# Reading a Helical Surface That Is Half Greasy, Half Charged

The target is an RNA-binding protein from Bacteroidota, or perhaps one domain of it. The site in question is built mostly from helices, and it poses a mixed chemical problem. Aliphatic and aromatic side chains form greasy patches, but lysines, arginines, glutamates and threonines are threaded between them. A binder has to bury the greasy parts without stranding the polar ones, which want a hydrogen bond or an opposite charge.

The binder is an antibody variable fragment, with a heavy chain (HC) and a light chain (LC). Numbering runs sequentially along each chain as shown.

The target sequence: MGAMSITDALKQVMESSGWKQRIHEIRLRRDWETIVGKTIARYTSELSLRSGRLTLGTSVAPLKQELHFAKDTIKANINEYYKETVVVEVIIR

The starting antibody: VH: EVQLQQSGAELVRPGASVKLSCTASGFTSNIYYIHWVKQRPEQGLEWIGRIFLAIGTTRYAPKFQDKATITADTSSNTAYLQLSSLTSEDTAVYYCTRSENVIPTELDYWGQGTTLTVSS VL: DIQMTQTTSSLSASLGDRVTISCRASQDVGNFLNWYQQKPDGTVKLLIYYTDNLESGVPSRFSGSGSGTDYSLTISNLEQEDIATYFCQQGSYRSSTFGGGTKLEIK

Modelled complex:
């Protein structure tokens, strides 16, 4: 029969309400300096994570250029840190 | 205590190859780069290249592209610098140093340096 | 490639002096400019990162300033332990380059 356990029902509600995405973003904000280093973290003006899309912004133009070159490295570092796929795409603003 | 420990001094003949090592201890993750830097007597510092320890991807200064090979053993947290076809121009002190930013900007820990002498 | 130039290769000063060491980049480095101290025994350590941030454990008599292509390191109230060679450096994803160094001696 297709009856769902209470644990399974809670998990489905959390996923459908975006709680998993919110947990990932909260964790990423907490760990940001550790992942990217103190200097990059200091000059990060925008950081958000939506459905695996990481938006990373800075008002420092030379840093923005460097971040564009490092998109794949940024993704790899975050996913390696968590040992899971958290980020699938990096958007630099 | 966090430190980078380098292998001992080397005396080698021209035309040979050498492999220098740099072992990291006291770090809590492998999310960082190890860089190699050359300093000839009475001269400045030259960046050779780097390796991202967790994944093993490398990048080299163009001048060292055909001279240097950087590798790592993640199980021992050790990076290596191999120099080939040695000449007197390779006589120098070689430093390993770390950067932990995802864009490798500042170099926050330095090894003690390894002296390489290339002499006939 | 970005070139880093320290036009003063050697500098003599007296204890207690204020000294300024200059560094010029061949292009705008966006304040990603760091300073290092190399003692006579070869020991190297980071002093200042991102133009003006003091690394932990570095005396407050060291300070950094600059923007764009022009940067400087200032040592106020010079002490005997400050005998060293000072290097500026820019680090980026593609490369890292150092200035030629400025050797500081006490006269």
């Amino acid at each position: 029969m297709g009856a769902m356990s209470i644990t399974d029902a809670l998990k489905q509600v959390m996923e459908s309400s975006g709680w998993k995405q919110r947990i990932h973003e909260i964790r990423l904000r907490r760990d940001w300096e550790t992942i990217v280093g103190k200097t990059i973290a200091r000059y990060t003006s925008e950081l958000s994570l939506r459905s695996g899309r990481l938006t990373l912004g800075t008002s420092v133009a030379p840093l923005k250029q460097e971040l564009h070159f490092a998109k794949d490295t940024i993704k790899a570092n975050i996913n390696e840190y968590y040992k899971e796929t958290v980020v699938v795409e990096v958007i630099i603003r | 205590e966090v430190q980078l420990q380098q292998s001992g001094a080397e005396l080698v003949r021209p035309g040979a190859s050498v492999k220098l090592s740099c072992t990291a201890s006291g770090f809590t993750s492998n999310i960082y780069y190890i860089h190699w830097v050359k300093q000839r007597p009475e001269q400045g510092l030259e960046w050779i290249g780097r390796i991202f320890l967790a994944i093993g991807t490398t990048r080299y200064a163009p001048k060292f592209q055909d001279k240097a090979t950087i590798t790592a053993d993640t199980s021992s947290n050790t990076a290596y610098l191999q120099l080939s076809s040695l000449t007197s121009e390779d006589t120098a002190v070689y430093y390993c140093t770390r950067s932990e930013n995802v864009i490798p900007t500042e170099l926050d820990y330095w090894g003690q340096g390894t002296t390489l002498t290339v002499s006939s | 490639d970005i070139q880093m130039t320290q036009t003063t290769s050697s500098l003599s000063a007296s204890l207690g002096d204020r000294v300024t060491i200059s560094c010029r980049a061949s292009q705008d480095v966006g304040n990603f400019l760091n300073w290092y101290q190399q003692k006579p025994d070869g020991t190297v350590k980071l002093l200042i990162y991102y133009t003006d941030n003091l690394e932990s454990g570095v005396p407050s008599r060291f300070s950094g300033s600059g923007s764009g292509t022009d940067y400087s390191l200032t040592i106020s109230n010079l002490e005997q332990e400050d005998i060293a060679t000072y290097f500026c450096q820019q680090g980026s994803y593609r490369s890292s380059t150092f200035g030629g160094g400025t050797k500081l001696e006490i006269k």

In the starting model, the third heavy-chain loop, CDR-H3, lies over the middle of the site. HC V102 and HC I103 cover target residues such as V36, I74 and I40, while the light chain reaches the target's K38, R42, L63 and F69. All the structures and binding outcomes here are computed estimates, and only experiments could confirm them.

## 1. LC N53D and LC Y93L

LC N53, in CDR-L2, hydrogen-bonds to the target's R42. LC Y93, in CDR-L3, lies against F69, A70 and T73, hydrogen-bonds to T73, and also bonds to E66 through its backbone. Do N53D and Y93L together turn this into a better or a worse binder?

A worse one, by prediction, so the starting design remains the best so far. The variant's modelled pose is too uncertain to read contacts from. Leucine cannot replace tyrosine's hydroxyl, which may matter beside T73, but the pair doesn't show which swap is at fault.

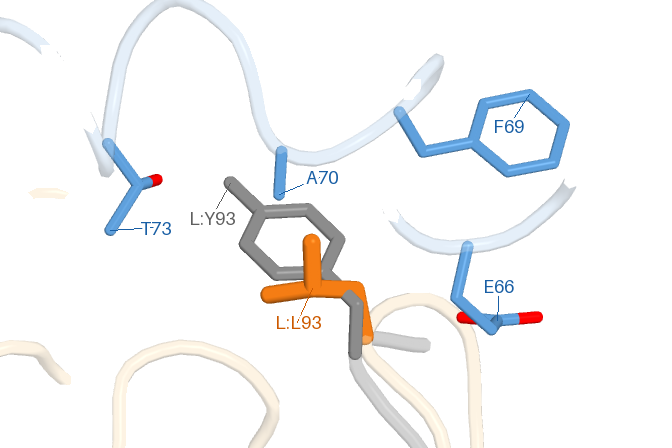
LC Y93L beside the target's E66, F69, A70 and T73, with the old side chain in gray, the new one in orange and the target's residues in blue. Here and below, any dashes link polar atoms that lie close in one sampled model; some don't hold up in repeat predictions, and the text doesn't count them.

## 2. HC N101Y and LC N53Q

HC N101, in CDR-H3, sits against the target's G37 and hydrogen-bonds to the backbone of K38. LC N53 again holds R42. With N101Y and N53Q, is the binder weaker or stronger?

Neither: predicted binding is about the same, and the swaps are not kept. HC Y101 now leans on the target's V36 instead, and LC Q53 keeps the hydrogen bond to R42. Glutamine carries the same amide as asparagine, which probably explains why that contact survives.

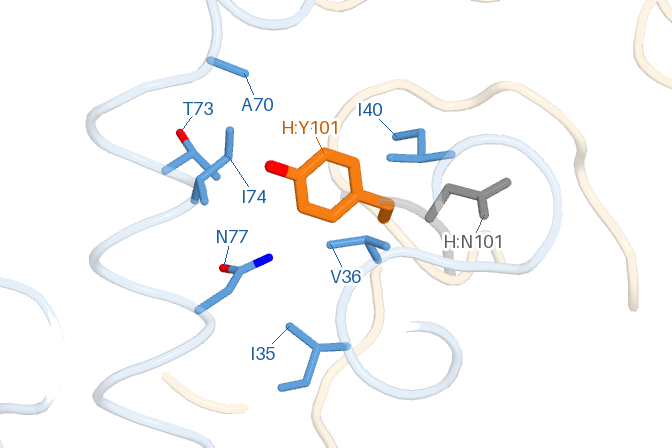
HC N101Y near the target's V36, I40, T73, I74 and N77.

## 3. LC F32H and LC S92G

LC F32, in CDR-L1, covers the target's L63. LC S92, in CDR-L3, makes only slight contact with E66. How do F32H and S92G rate together: helpful, harmful or neutral?

Harmful, and by a large margin in the prediction. The best design so far is unchanged, and the variant has no reliable modelled pose. Histidine is more polar than phenylalanine and so probably a poorer cover for a leucine, though the glycine swap could share the blame.

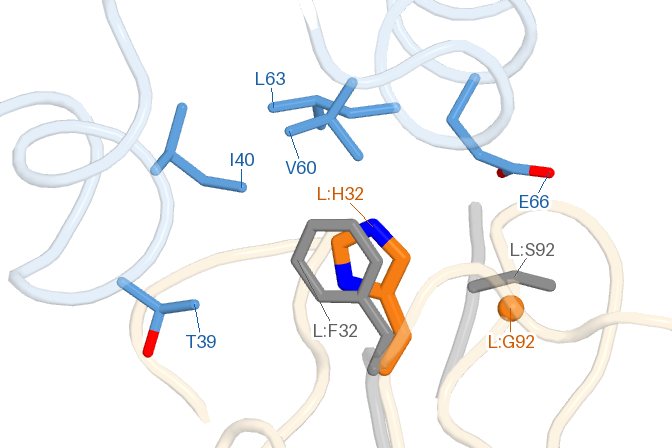
LC F32H and LC S92G, laid onto the earlier design's pose, near the target's L63 and E66.

## 4. HC P104N

HC P104 sits in CDR-H3, next to the residues that cover the greasy center, but has no lasting contact with the target itself. What is the verdict on P104N?

Strongly detrimental, according to the model, so proline stays. No dependable pose emerges for the variant. With no contact to lose, the contacts can't explain the drop. One possibility is that losing proline's rigidity lets the loop change shape.

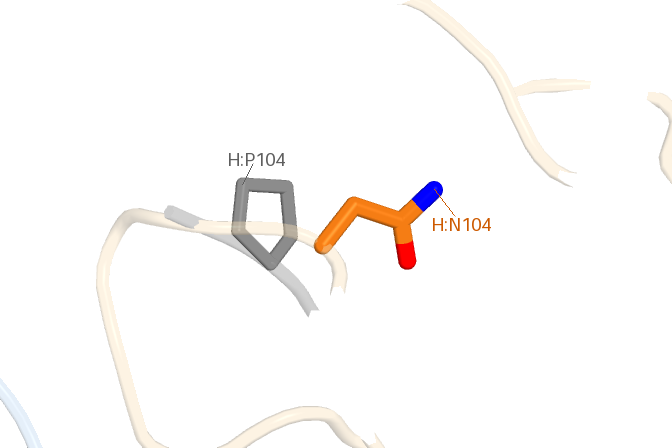
HC P104N, laid onto the earlier design's pose, with no target residue close enough to be drawn.

## 5. LC E55W

LC E55, in CDR-L2, forms a salt bridge with the target's K38. Is there any binding benefit from E55W?

No benefit and no harm is predicted, and the glutamate stays in the best design so far. LC W55 only grazes K38, and HC V102 no longer touches the target's N77. The salt bridge disappears without a visible penalty, perhaps because its charge attraction is largely offset by the cost of drying out both partners.

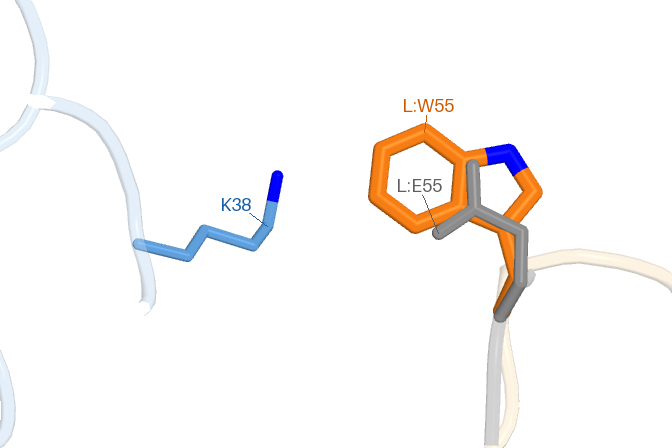
LC E55W beside the target's K38.

## 6. HC I103V

HC I103, in CDR-H3, packs against the target's I40, E66 and L67. Valine is the same kind of side chain, one carbon shorter. Does I103V make this a better or a worse binder?

A better one, by a plain margin in the prediction, and the valine is carried forward. HC V103 still covers I40 and E66 but gives up L67. Elsewhere, HC V102 loses N77 and LC Y93 loses its packing on T73. The listed contacts shrink, so they don't explain the gain.

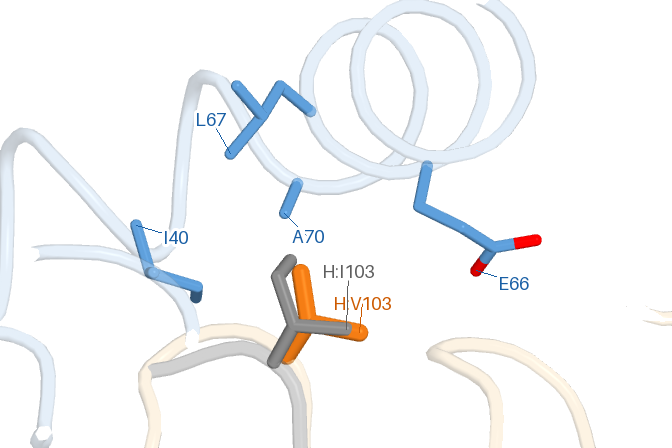
HC I103V near the target's I40, E66, L67 and A70.

## 7. HC Y33F and HC N101Y

HC Y33, in CDR-H1, makes light contact with the target's T73. HC N101 now brushes the stretch from V36 to I40. Is the binder with Y33F and N101Y weaker or stronger?

Much weaker, the model predicts, and neither swap is kept. The pose can't be trusted, so no new contacts can be read. N101Y looked harmless beside a different partner earlier, which hints that HC Y33's hydroxyl may matter, but the background has also changed and the two swaps are not separated here.

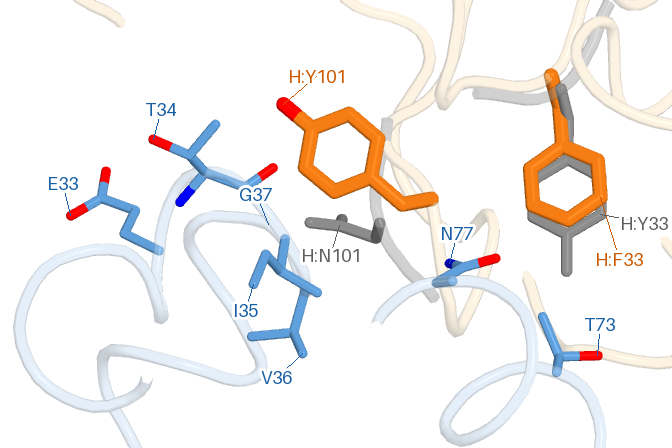
HC Y33F and HC N101Y near the target's V36, G37, T73 and N77.

## 8. LC G30S and LC Y49M

LC G30, in CDR-L1, grazes the target's P62. LC Y49, a framework residue, packs on K38. Rate G30S with Y49M: do they help, hurt or do nothing?

They hurt, in the model's estimate, and both original residues stay. On paper the contacts look intact: LC S30 now packs on P62, and LC M49 still covers K38. One plausible loss is aromatic character, since a tyrosine ring can attract a lysine's positive charge in a way methionine cannot.

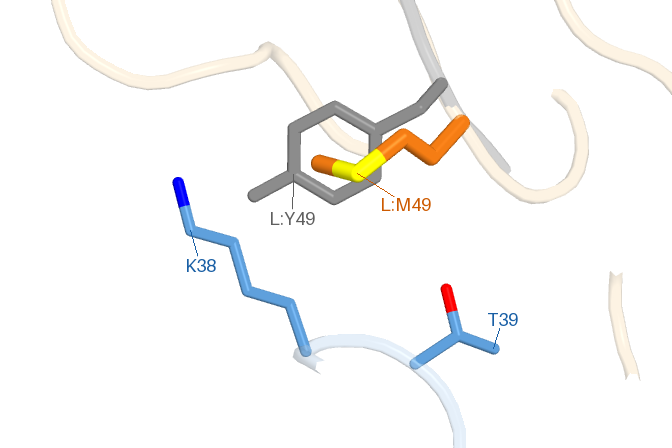
LC Y49M near the target's K38 and T39.

## 9. HC N30I and HC V102I

HC N30, in CDR-H1, lightly touches the target's E80. HC V102, in CDR-H3, packs on V36, T73 and I74 and shares a backbone-to-backbone hydrogen bond with V36. What is the verdict on N30I with V102I?

Detrimental, by prediction, and the best design so far stands. HC I102 keeps T73 and I74 but loses both contacts with V36. HC I31 and HC A54 also come away from E80, although HC N101 gains a bond to the backbone of K38. The extra carbon at position 102 may crowd a snug spot, but the partner swap clouds the reading.

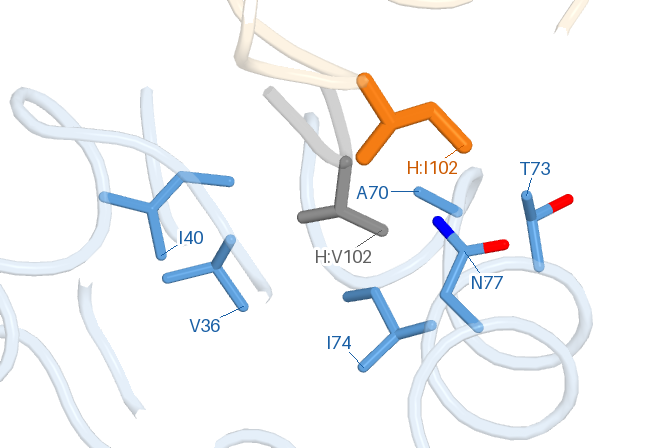
HC V102I near the target's V36, T73, I74 and N77.

## 10. HC F52Q and HC P104N

HC F52, in CDR-H2, packs on the target's N77. HC P104 still has no lasting contact, and its swap to asparagine returns here in a design that carries HC V103. Is any binding benefit expected from F52Q plus P104N?

Yes, a large one is predicted, and both swaps are carried forward. HC Q52 hydrogen-bonds to N77, and HC N104 bonds to and packs on T39. HC E106 bonds to T39's backbone, HC D108 forms a salt bridge with K38, and LC N53 reaches Y43, while LC Y93 drops its bond to T73. Polar side chains now meet polar partners, which probably helps. P104N fared badly alone in the starting design, so its effect seems to depend on its surroundings.

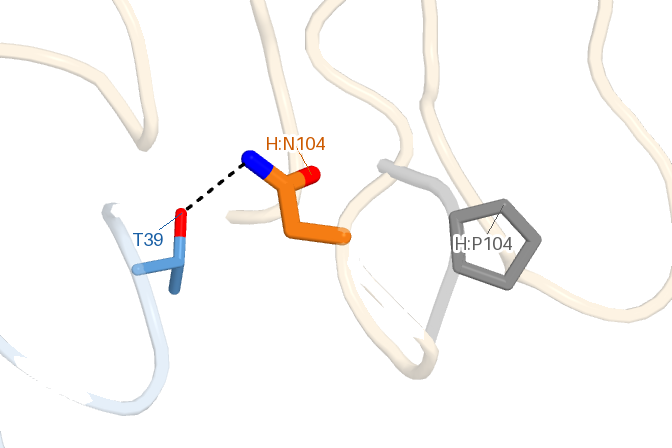
HC P104N near the target's T39, with the old binder laid onto the new pose.

## 11. HC I31Y and LC Y50S

HC I31, in CDR-H1, nestles among the target's I35, N77, E80 and Y81. LC Y50, in CDR-L2, covers T39, Y43 and V60. Do I31Y and Y50S give a better or a worse binder?

A worse one, the model expects, so neither is adopted. HC Y31 bonds to the backbone of N77 and Y81 but packs only on Y81, and LC S50 merely grazes T39. HC Q52 and HC N104 lose their hydrogen bonds too. Serine is far too small to cover what tyrosine did, a likely part of the loss.

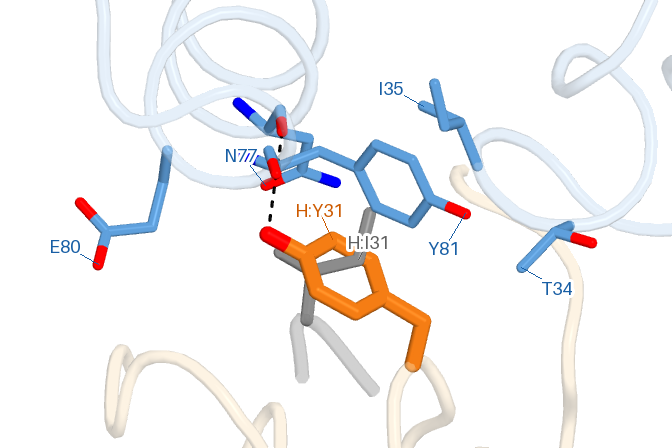
HC I31Y near the target's I35, N77, E80 and Y81.

## 12. HC N104S and LC Y93S

HC N104 bonds to and packs on the target's T39. LC Y93 packs on F69. With N104S and Y93S, is the binder weaker or stronger?

Neither, by prediction, and the best design so far is unchanged. HC S104 still packs on T39 without the hydrogen bond, LC S93 only skims E66, and HC N101 picks up I40. Losing a tyrosine at no visible cost is surprising, and the contacts don't account for it.

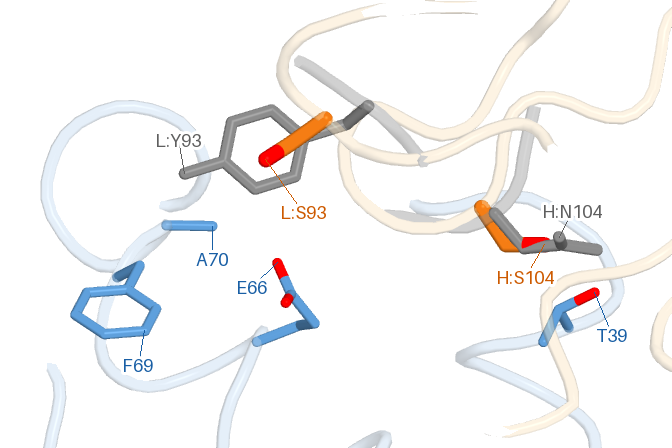
HC N104S and LC Y93S near the target's T39, E66, F69 and A70.

## 13. HC E100L and HC V103L

HC E100, in CDR-H3, packs on the target's G37, and HC V103 on I40 and E66. How do E100L and V103L rate: helpful, harmful or neutral?

Helpful, by a plain predicted margin, and both leucines are carried forward. HC L100 covers T34 as well as G37, and HC L103 keeps I40 and E66. HC N30 bonds to E80's backbone, HC V102 reaches A70 and HC E106 packs on T39, while HC N104 lets go of T39. Added greasy surface in CDR-H3 may be the reason, though the two swaps can't be ranked.

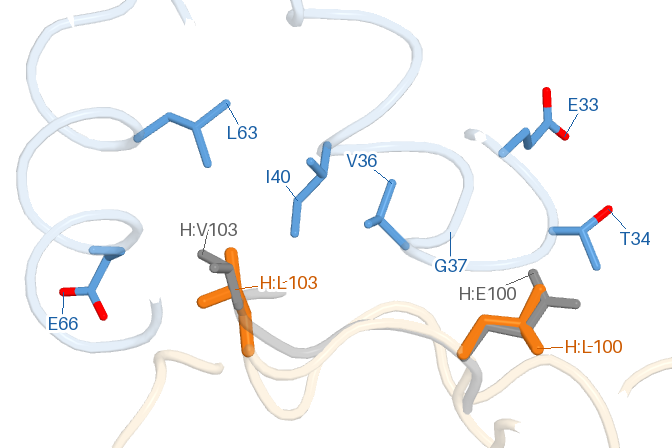
HC E100L and HC V103L near the target's T34, G37, I40 and E66.

## 14. HC Y33N and LC Y50V

HC Y33 now hydrogen-bonds to the target's N77, and LC Y50 packs on T39 and Y43. What is the verdict on Y33N with Y50V?

Detrimental, in the model's view, so both tyrosines stay. HC N33 has no steady contact, whereas LC V50 still covers T39 and Y43. HC L100 also loses T34, and HC L103 loses I40. Asparagine is probably too short to do tyrosine's job at position 33, though Y50V may contribute.

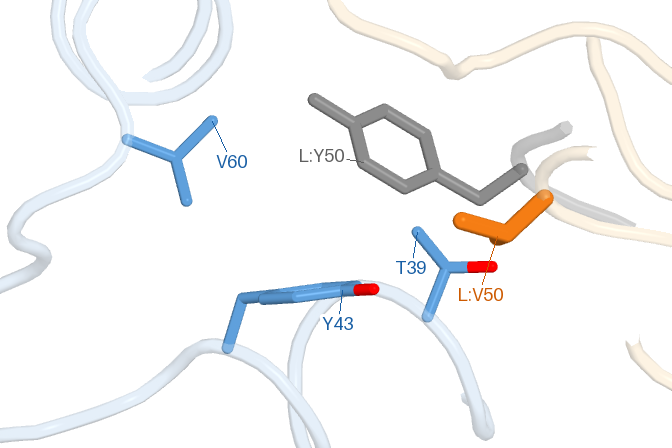
LC Y50V near the target's T39, Y43 and V60.

## 15. HC I31V

HC I31 packs on the target's N77, E80 and Y81. Is there any binding benefit from I31V?

No predicted benefit and no predicted harm, and isoleucine stays. HC V31 touches the same three residues, though HC N30 loses its bond to E80's backbone. The two side chains are so alike in shape and greasiness that a similar result makes sense.

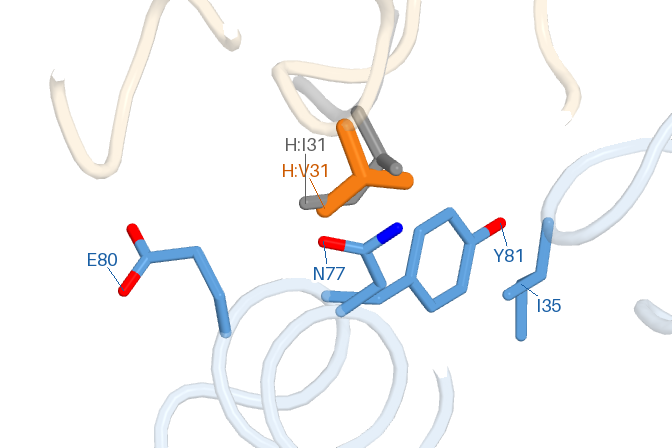
HC I31V near the target's I35, N77, E80 and Y81.

## 16. LC Y50H and LC Y93S

LC Y50 packs on the target's T39 and Y43. LC Y93 packs on F69 and A70, bonds to T73, and bonds to E66 through its backbone. Do Y50H and Y93S make a better or a worse binder?

A worse one, by prediction, and neither is kept. LC H50 holds T39 and Y43, while LC S93 keeps E66 but loses F69, A70 and T73. The missing aromatic ring at position 93 is a plausible cause, yet Y93S looked neutral alongside another swap, so the doubt remains.

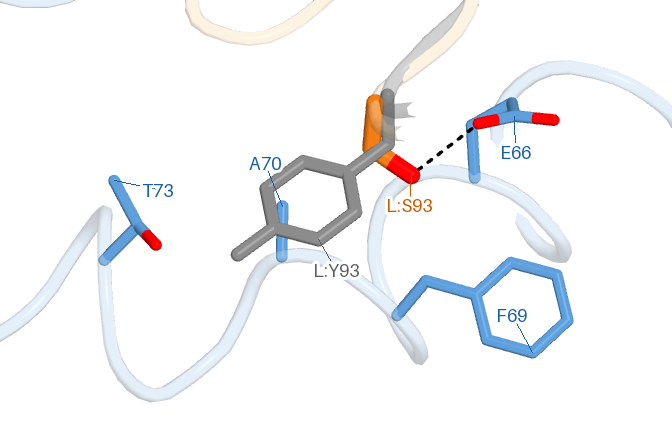
LC Y93S near the target's E66, F69, A70 and T73.

## The best design overall

The overall best is the variant from trial 13, predicted to bind far better than the start. It carries four changes, all in the heavy chain: F52Q, E100L, I103L and P104N.

The final antibody: VH: EVQLQQSGAELVRPGASVKLSCTASGFTSNIYYIHWVKQRPEQGLEWIGRIQLAIGTTRYAPKFQDKATITADTSSNTAYLQLSSLTSEDTAVYYCTRSLNVLNTELDYWGQGTTLTVSS VL: DIQMTQTTSSLSASLGDRVTISCRASQDVGNFLNWYQQKPDGTVKLLIYYTDNLESGVPSRFSGSGSGTDYSLTISNLEQEDIATYFCQQGSYRSSTFGGGTKLEIK

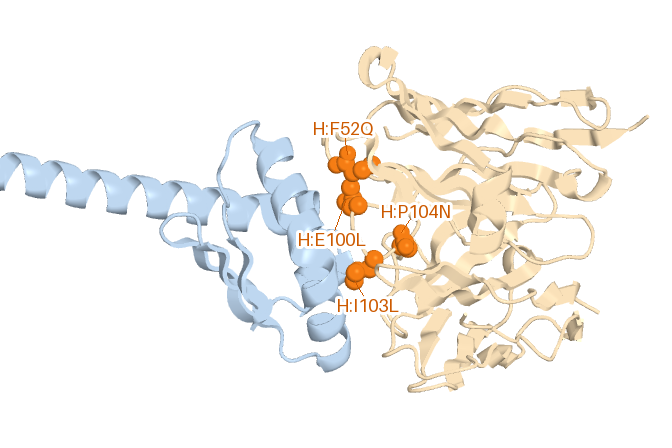
The whole final complex, with the target in pale blue, the binder in pale orange, and the side chains that differ from the start as orange spheres.

## What this target wants from a binder

The predictions favor a greasy CDR-H3 over the middle of the site. HC 103 accepts isoleucine, valine or leucine against the target's I40 and E66. Valine beat isoleucine on its own, while leucine arrived together with HC E100L. HC V102 is best left alone, since the one larger replacement came with a loss, albeit in a pair.

Around that center, the predictions favor polar side chains that find partners: HC Q52 for N77, HC E106 for K38 and T39, and an amide at LC 53 for R42. HC 31 suits a compact aliphatic side chain, with valine and isoleucine about equal.

Aromatic residues look worth keeping at HC 33 and at LC 32, 49 and 50. Every replacement tried there came with a predicted loss, but always in a pair, so the evidence is suggestive. LC Y93 is less certain, and the LC E55 salt bridge appears dispensable.

What to avoid is trimming or polarizing the aromatic light-chain contacts, and judging HC 104 in isolation: asparagine there looked poor in one background and was part of a large predicted gain in another.